Interviewer: The target is a DUF5615 domain-containing protein from Terriglobia, possibly just one domain of it: MRARLLADADLRYGIVRGLRRREPTVDFQPSQRLIADGVEDPDVLALAAGLERVLVSHDFRTMPGHFYRFLEFRQSPGVILIPQMMPIGQAVEELQMAWACKEAEEFRNQITYLPL

The starting design is an 83-residue minibinder: SRAEIIRQVLIALAIDLKWILRAGREDARRAEEGDDDDDLREAIEEFERELAEFMEDLQKFAEENGLDFDDALQFQLDYIASN

Predicted structure:
Amino acid sequence: MRARLLADADLRYGIVRGLRRREPTVDFQPSQRLIADGVEDPDVLALAAGLERVLVSHDFRTMPGHFYRFLEFRQSPGVILIPQMMPIGQAVEELQMAWACKEAEEFRNQITYLPL
Amino acid sequence: SRAEIIRQVLIALAIDLKWILRAGREDARRAEEGDDDDDLREAIEEFERELAEFMEDLQKFAEENGLDFDDALQFQLDYIASN
Repeated sequence: MRARLLADADLRYGIVRGLRRREPTVDFQPSQRLIADGVEDPDVLALAAGLERVLVSHDFRTMPGHFYRFLEFRQSPGVILIPQMMPIGQAVEELQMAWACKEAEEFRNQITYLPL
Repeated sequence: SRAEIIRQVLIALAIDLKWILRAGREDARRAEEGDDDDDLREAIEEFERELAEFMEDLQKFAEENGLDFDDALQFQLDYIASN
């Protein structure tokens, strides 16, 4: 089973577009219609878990701490972290590889840092 | 444990810093090659902004967790050097 993905509000749009172009079957939910500005990390994690989607984010600074605290009380489909400063073409390639080569279950309850 | 969570957050921060520093080195290389356009100027400004924000966030994290800032920064640099 391929992971279903949710883009965090701050994820660069070129990553969502680039992956959809390379993998037309990917189920990648953009955040703009689901995540209001100012929504805190615990609420985003709860949303992703409720949707059964792996959260894709640039937030290396606060997301890991919130994620480990979230796991104390609830299971997560997982988080994929992509460095903000990674060139967009490389980010798409790395995300494509992770999505294609890992089953959805392999993301559960952990943070997957790109590059692999 | 709380200590292991702190270690994992410091590692995540180091991965972020590694890519910020890579961007800065690429900017310097482009400048040495004679690039002098708006795209390079924007990249340098982004690098400077991201580095400043990283230092603020590292300092805040250190304060919130009772860590010495210089030690936390050294962890970043040591992690990058080894990885």

Where do they meet?

Designer: The binder's first two helices cover a largely hydrophobic patch on the target, including F60, P64, Y68, M85 and Y113, along with positively charged R61. Each effect I describe rests on a computer's assessment of the interface, so structures and outcomes alike are calculated, not measured.

Interviewer: The first variant swaps I5K, A12E, I15V and E50R into the binder. What happens?

Designer: Predicted binding is greatly reduced, and the complex has no reliable pose. Originally, I5, A12 and I15 cover the target's Y68, P64, F60 and Y113, while E50 forms a salt bridge with its R61. Putting charges on that greasy surface and an arginine beside an arginine could both hurt. The starting sequence remains the working design.

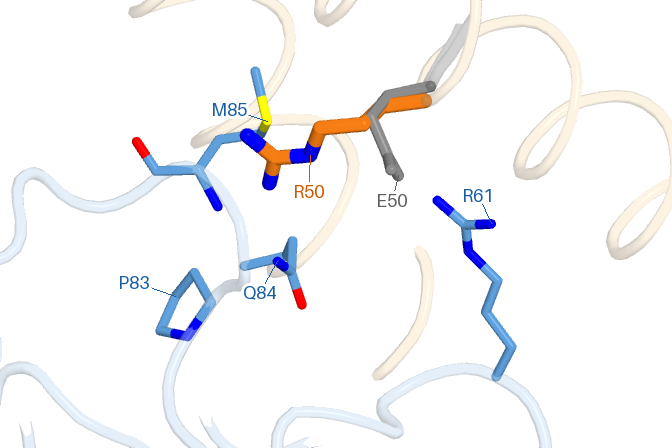
E50R, overlaid on the earlier pose near target R61 and M85, with the old side chain gray, the new one orange and target residues blue. The close-ups each come from a single predicted structure, whose polar contacts are dashed; the description keeps to bonds found in a majority of the models.

Interviewer: What about L13M with E50Q?

Designer: Computed binding goes up, and this becomes the working design. On helix 1, M13 lies against the target's R61 as leucine did. On helix 2, neutral Q50 gives up the salt bridge but still touches the target's M85, and the binder's F54 now packs against R61. Better packing around the arginine may compensate for the lost charge pair, though neither swap is isolated.

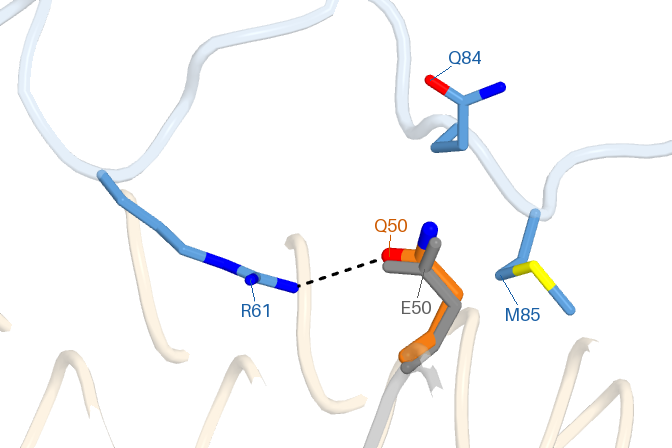
E50Q beside target R61, Q84 and M85.

Interviewer: And D16E, D37S and E48D?

Designer: Predicted binding falls sharply, so they are dropped. E16 keeps aspartate's contact with the target's F60 and salt bridge to R61, while positions 37 and 48 make no lasting target contact. The binder's W19 loses touch with target P87, but that hardly explains so large a fall.

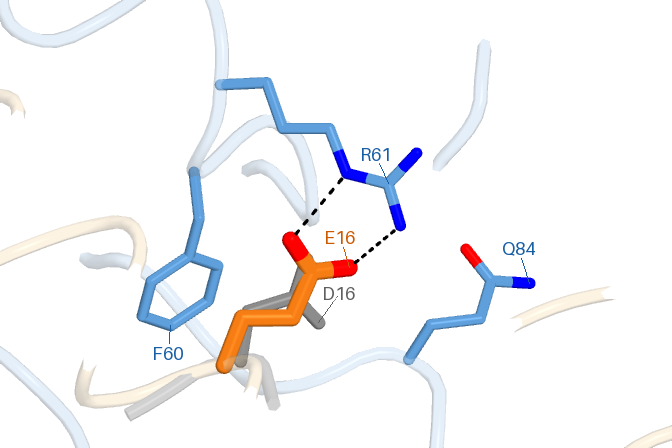
D16E with target F60, R61 and Q84.

Interviewer: How do M13N and Q50M fare?

Designer: Computed binding goes far down. N13 still meets the target's R61, and M50 reaches its Q84 as well as M85, but the binder's D57 stops packing against R61. Short, polar asparagine may cover the arginine's hydrocarbon stem less well than methionine does. The working design keeps M13 and Q50.

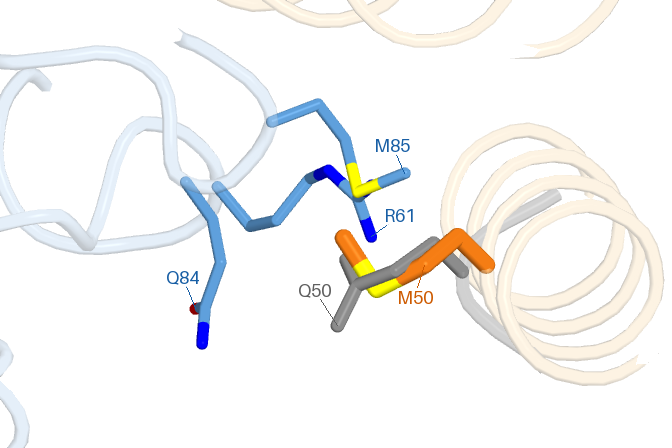
Q50M near target R61, Q84 and M85.

Interviewer: What comes of I5L, Q8F, M13F and I20D?

Designer: A large reduction in predicted binding, so none is kept. L5 and F13 hold their predecessors' contacts. F8 extends beyond the target's Y68 to I111 and Y113, with a backbone hydrogen bond to Y113, and D20 trades target M85 for a salt bridge to R61. However, the binder's V9 leaves P64, and its E46 and Q50 leave M85. The new contacts may come at the price of a poorer overall fit.

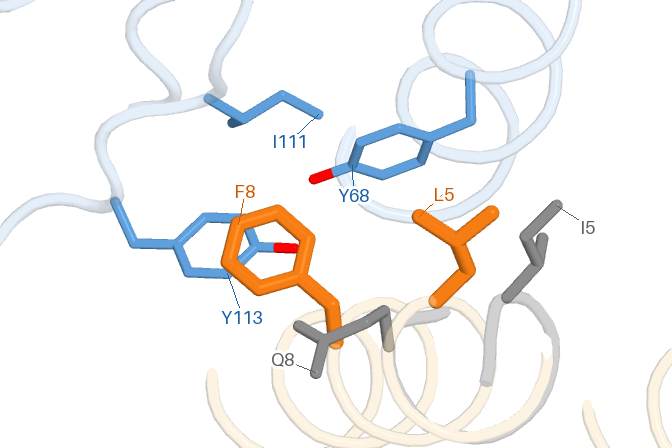
Q8F and I5L with target Y68, I111 and Y113.

Interviewer: Next, A23P and E53T?

Designer: Predicted binding is much reduced, and both are discarded. T53 hydrogen-bonds to the target's R61, which glutamate only grazed, and the binder's A12 picks up target F60. But P23 scarcely reaches target M85, where alanine packed. Proline lacks the backbone hydrogen a helix needs, so it may distort helix 1.

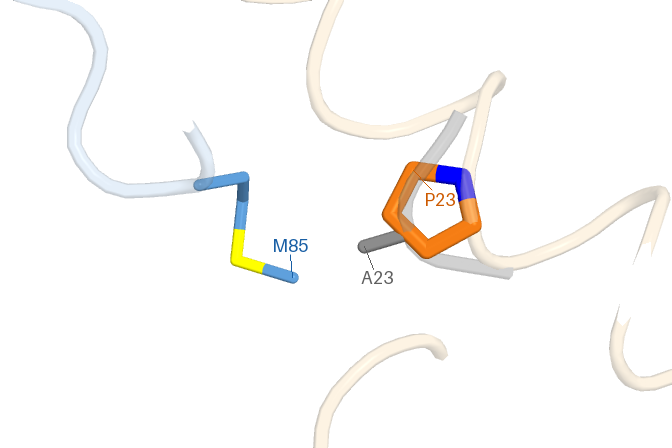
A23P next to target M85.

Interviewer: What do I5T, E46A, F47L and F54K do?

Designer: Computed binding drops steeply, with no dependable pose to inspect. In the working design, which stands, I5 rests on the target's Y68, E46 on M85 and F54 on R61, while F47 brushes M85. The swaps strip away hydrophobic bulk and may put lysine's positive charge near R61, either of which could unsettle the interface.

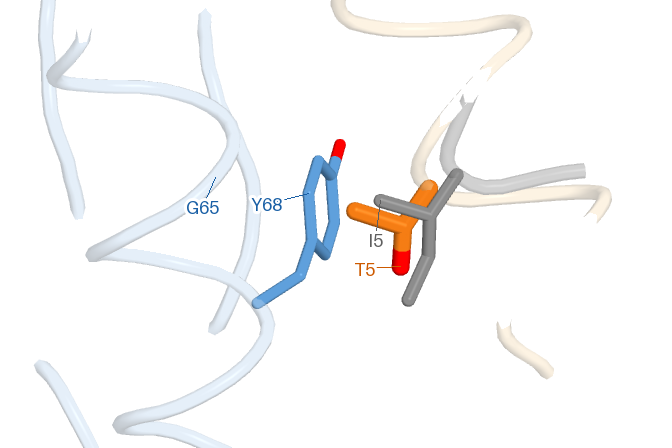
I5T near target G65 and Y68.

Interviewer: How about Q8Y with Q50E?

Designer: Predicted binding goes down heavily, and neither is carried forward. Y8 touches the target's Y68 just as glutamine did, and E50 restores the salt bridge to R61 while staying on M85. Those contacts don't account for the loss.

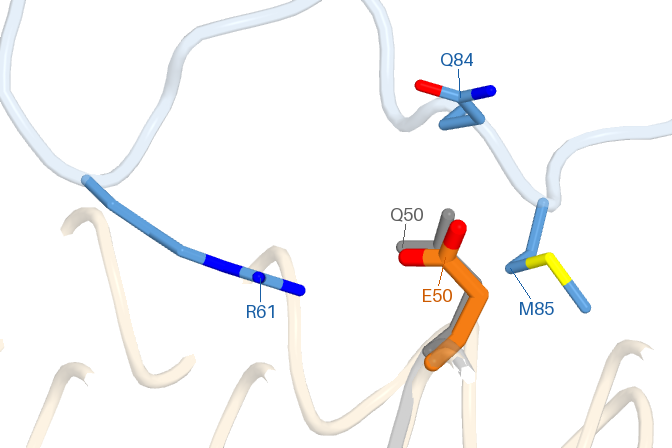
Q50E with target R61, Q84 and M85.

Interviewer: And D16E again, now with E32A and E63D?

Designer: Predicted binding is improved, giving a new working design. E16 retains the target's F60 and the salt bridge to R61, and positions 32 and 63 have no steady contact. The binder's A12 gains target F60, while W19 again loses P87. Glutamate's extra carbon may let the helix settle differently. Since D16E also appears in a much poorer variant, its companion swaps evidently matter.

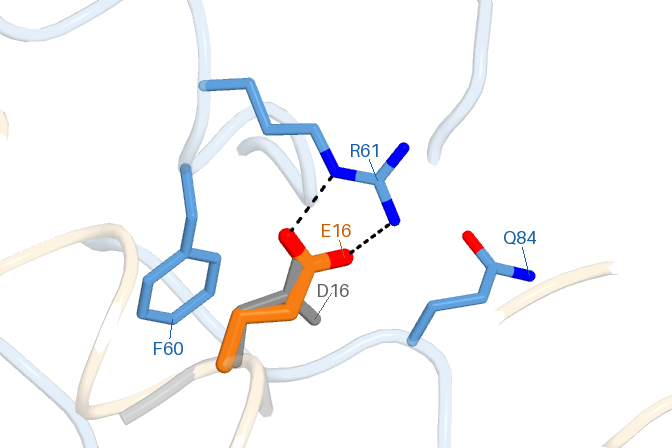
D16E beside target F60, R61 and Q84.

Interviewer: What follows from Q8L, Q50E, D68S and S82N?

Designer: Predicted binding is essentially unchanged, so the working design stays. L8 keeps the contact with the target's Y68. Q50, which by now hydrogen-bonds to target R61, gives way to a salt-bridging glutamate, still against M85. The binder's positions 68 and 82 form no stable contacts. Glutamate can thus be tolerated at 50, which casts suspicion on tyrosine at 8 in the earlier pairing, although the backgrounds differ.

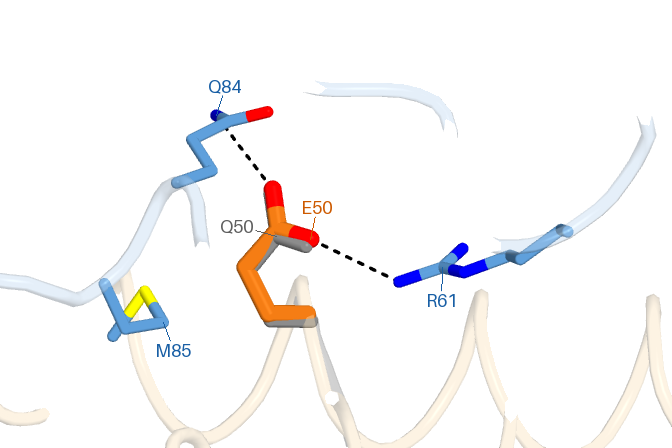
Q50E near target R61, Q84 and M85.

Interviewer: What about D35E, E48D and S82N?

Designer: Computed binding goes down a long way, and all are left behind. None of these positions steadily touches the target, before or after, so contacts offer no explanation. E48D has now appeared in two large losses. Aspartate favors helices less than glutamate does, so it might weaken helix 2.

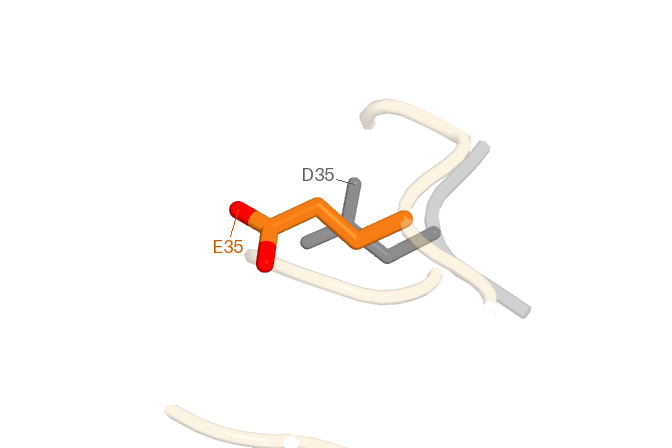
D35E, with no target residue close enough to draw.

Interviewer: Then R25A, D27N, D39E and Q76I?

Designer: Predicted binding is improved, and all four enter the working design. They are spread over the three helices, and neither the old nor the new side chains hold a target contact. Alanine, and glutamate in place of aspartate, suit helices, so a steadier binder fold is one possible reason.

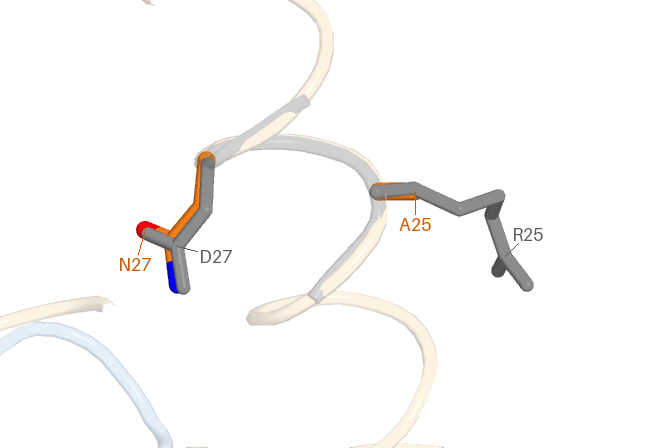
R25A and D27N, with no target residue near enough to show.

Interviewer: How does the design take I5M, E46D, Q50H and F54T?

Designer: Predicted binding is far weaker, and no pose emerges with confidence, so the swaps are rejected. Beforehand, I5 meets the target's Y68, E46 and Q50 meet M85, and Q50 and F54 engage R61. Shortening 46 and removing the ring at 54 may leave helix 2 with too little reach, but four changes blur the cause.

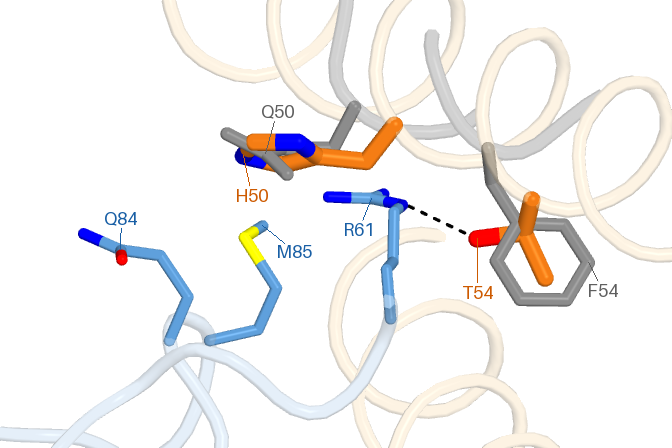
Q50H and F54T with target R61, Q84 and M85.

Interviewer: And Q8E, V9I, M13A and I20F?

Designer: Computed binding suffers a large drop, leaving the working design as it is. E8 stays on the target's Y68, and I9 adds G65 to P64, but little A13 no longer reaches R61. F20 packs on target M85, which isoleucine was only skimming. The binder's W19 joins it there, while E46 and Q50 lose that contact. The ring may crowd helix 2 away, and alanine may leave a gap.

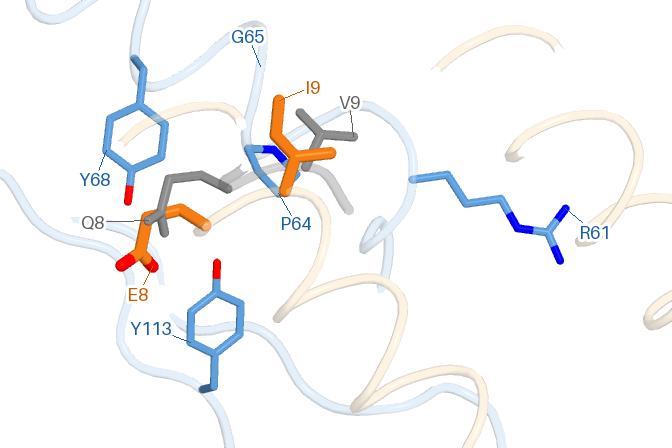
V9I and Q8E with target P64, G65 and Y68.

Interviewer: What happens with I5P, Q8T, V9M and W19H?

Designer: Predicted binding is greatly reduced, with no trustworthy placement of the binder, and nothing is retained. I5 and Q8 had covered the target's Y68, V9 its P64, and W19 its P83, M86, Q90 and P115. Smaller, more polar histidine probably cannot span tryptophan's patch, and proline may disrupt the start of helix 1.

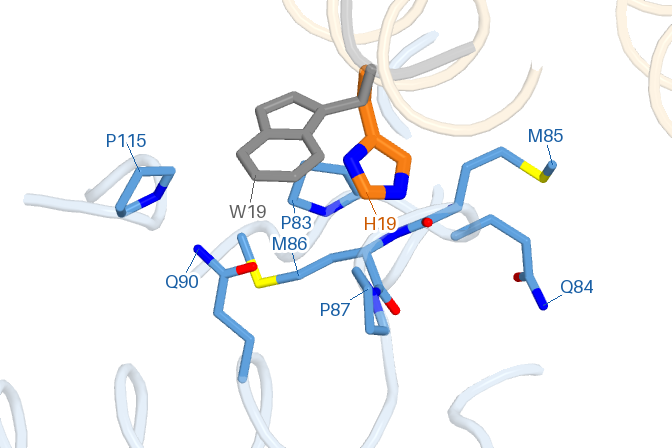
W19H, overlaid on the earlier pose near target P83, M86, Q90 and P115.

Interviewer: What about E16D, D35E and D37S?

Designer: Computed binding goes down, so E16 stays. D16 preserves the contact with the target's F60 and the salt bridge, but no longer packs against R61 as glutamate now does. The binder's Q50 loses its hydrogen bond to R61, while I20 regains target M85. Glutamate's length may help here, though the two loop swaps, which lack steady contacts, could also contribute.

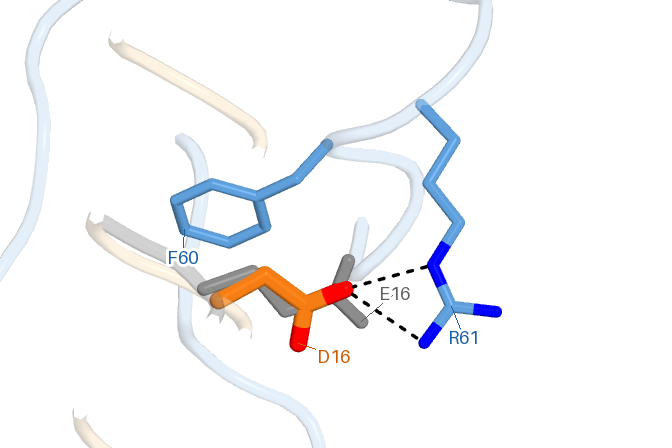
E16D with target F60 and R61.

Interviewer: And Q8R with I76T?

Designer: Predicted binding is reduced, and neither swap is adopted. R8 lies against the target's Y68 as glutamine did, and position 76 in helix 3 has no persistent contact either way. The contacts leave the decline unexplained.

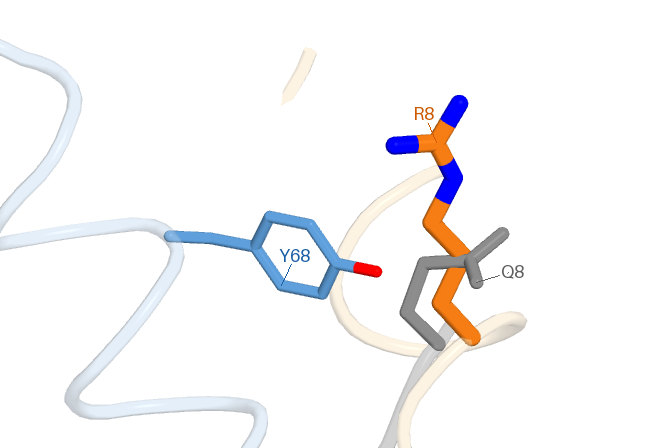
Q8R beside target Y68.

Interviewer: Which design comes out best overall?

Designer: The one carrying L13M, D16E, R25A, D27N, E32A, D39E, E50Q, E63D and Q76I. Its predicted binding is far better than the start's, and its modelled interface is confident: SRAEIIRQVLIAMAIELKWILRAGAENARRAAEGDDDDELREAIEEFERQLAEFMEDLQKFADENGLDFDDALQFILDYIASN

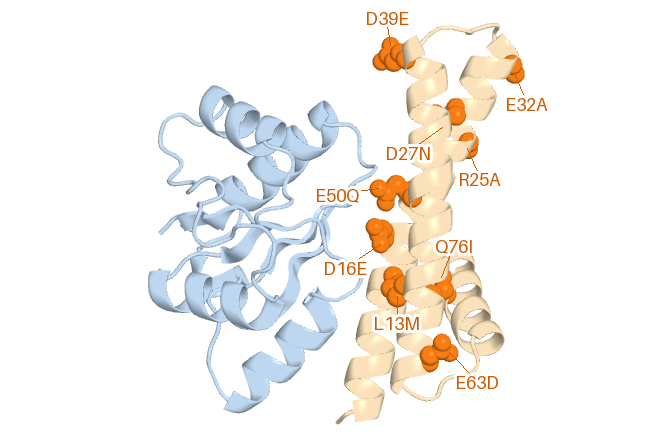
The final complex, with the target pale blue, the binder pale orange and side chains that differ from the start as orange spheres.

Interviewer: So what does this target want from a binder?

Designer: The predictions favor a hydrophobic stripe along helix 1: I5 on the target's Y68, V9 on P64, small A12 and larger I15 against F60 and Y113, and a broad tryptophan at 19 spanning P83, M86, Q90 and P115. Glutamine at 8 also meets Y68, and leucine appears tolerable there.

Around the target's R61, they favor both charge pairing and nonpolar cover, with acidic E16 and D57 alongside M13 and F54. The binder's E46 and Q50 rest on target M85, and Q50 adds a hydrogen bond to R61, where another salt bridge shows no clear advantage.

Because the swaps come in groups, the warnings are inferences. The predictions disfavor charges in the hydrophobic stripe, positive residues near R61, short side chains at 13, prolines in helix 1, aspartate at 48, and changes that pull helix 2 off M85. Extra contacts alone don't ensure better computed binding, and positions away from the interface can move it in either direction.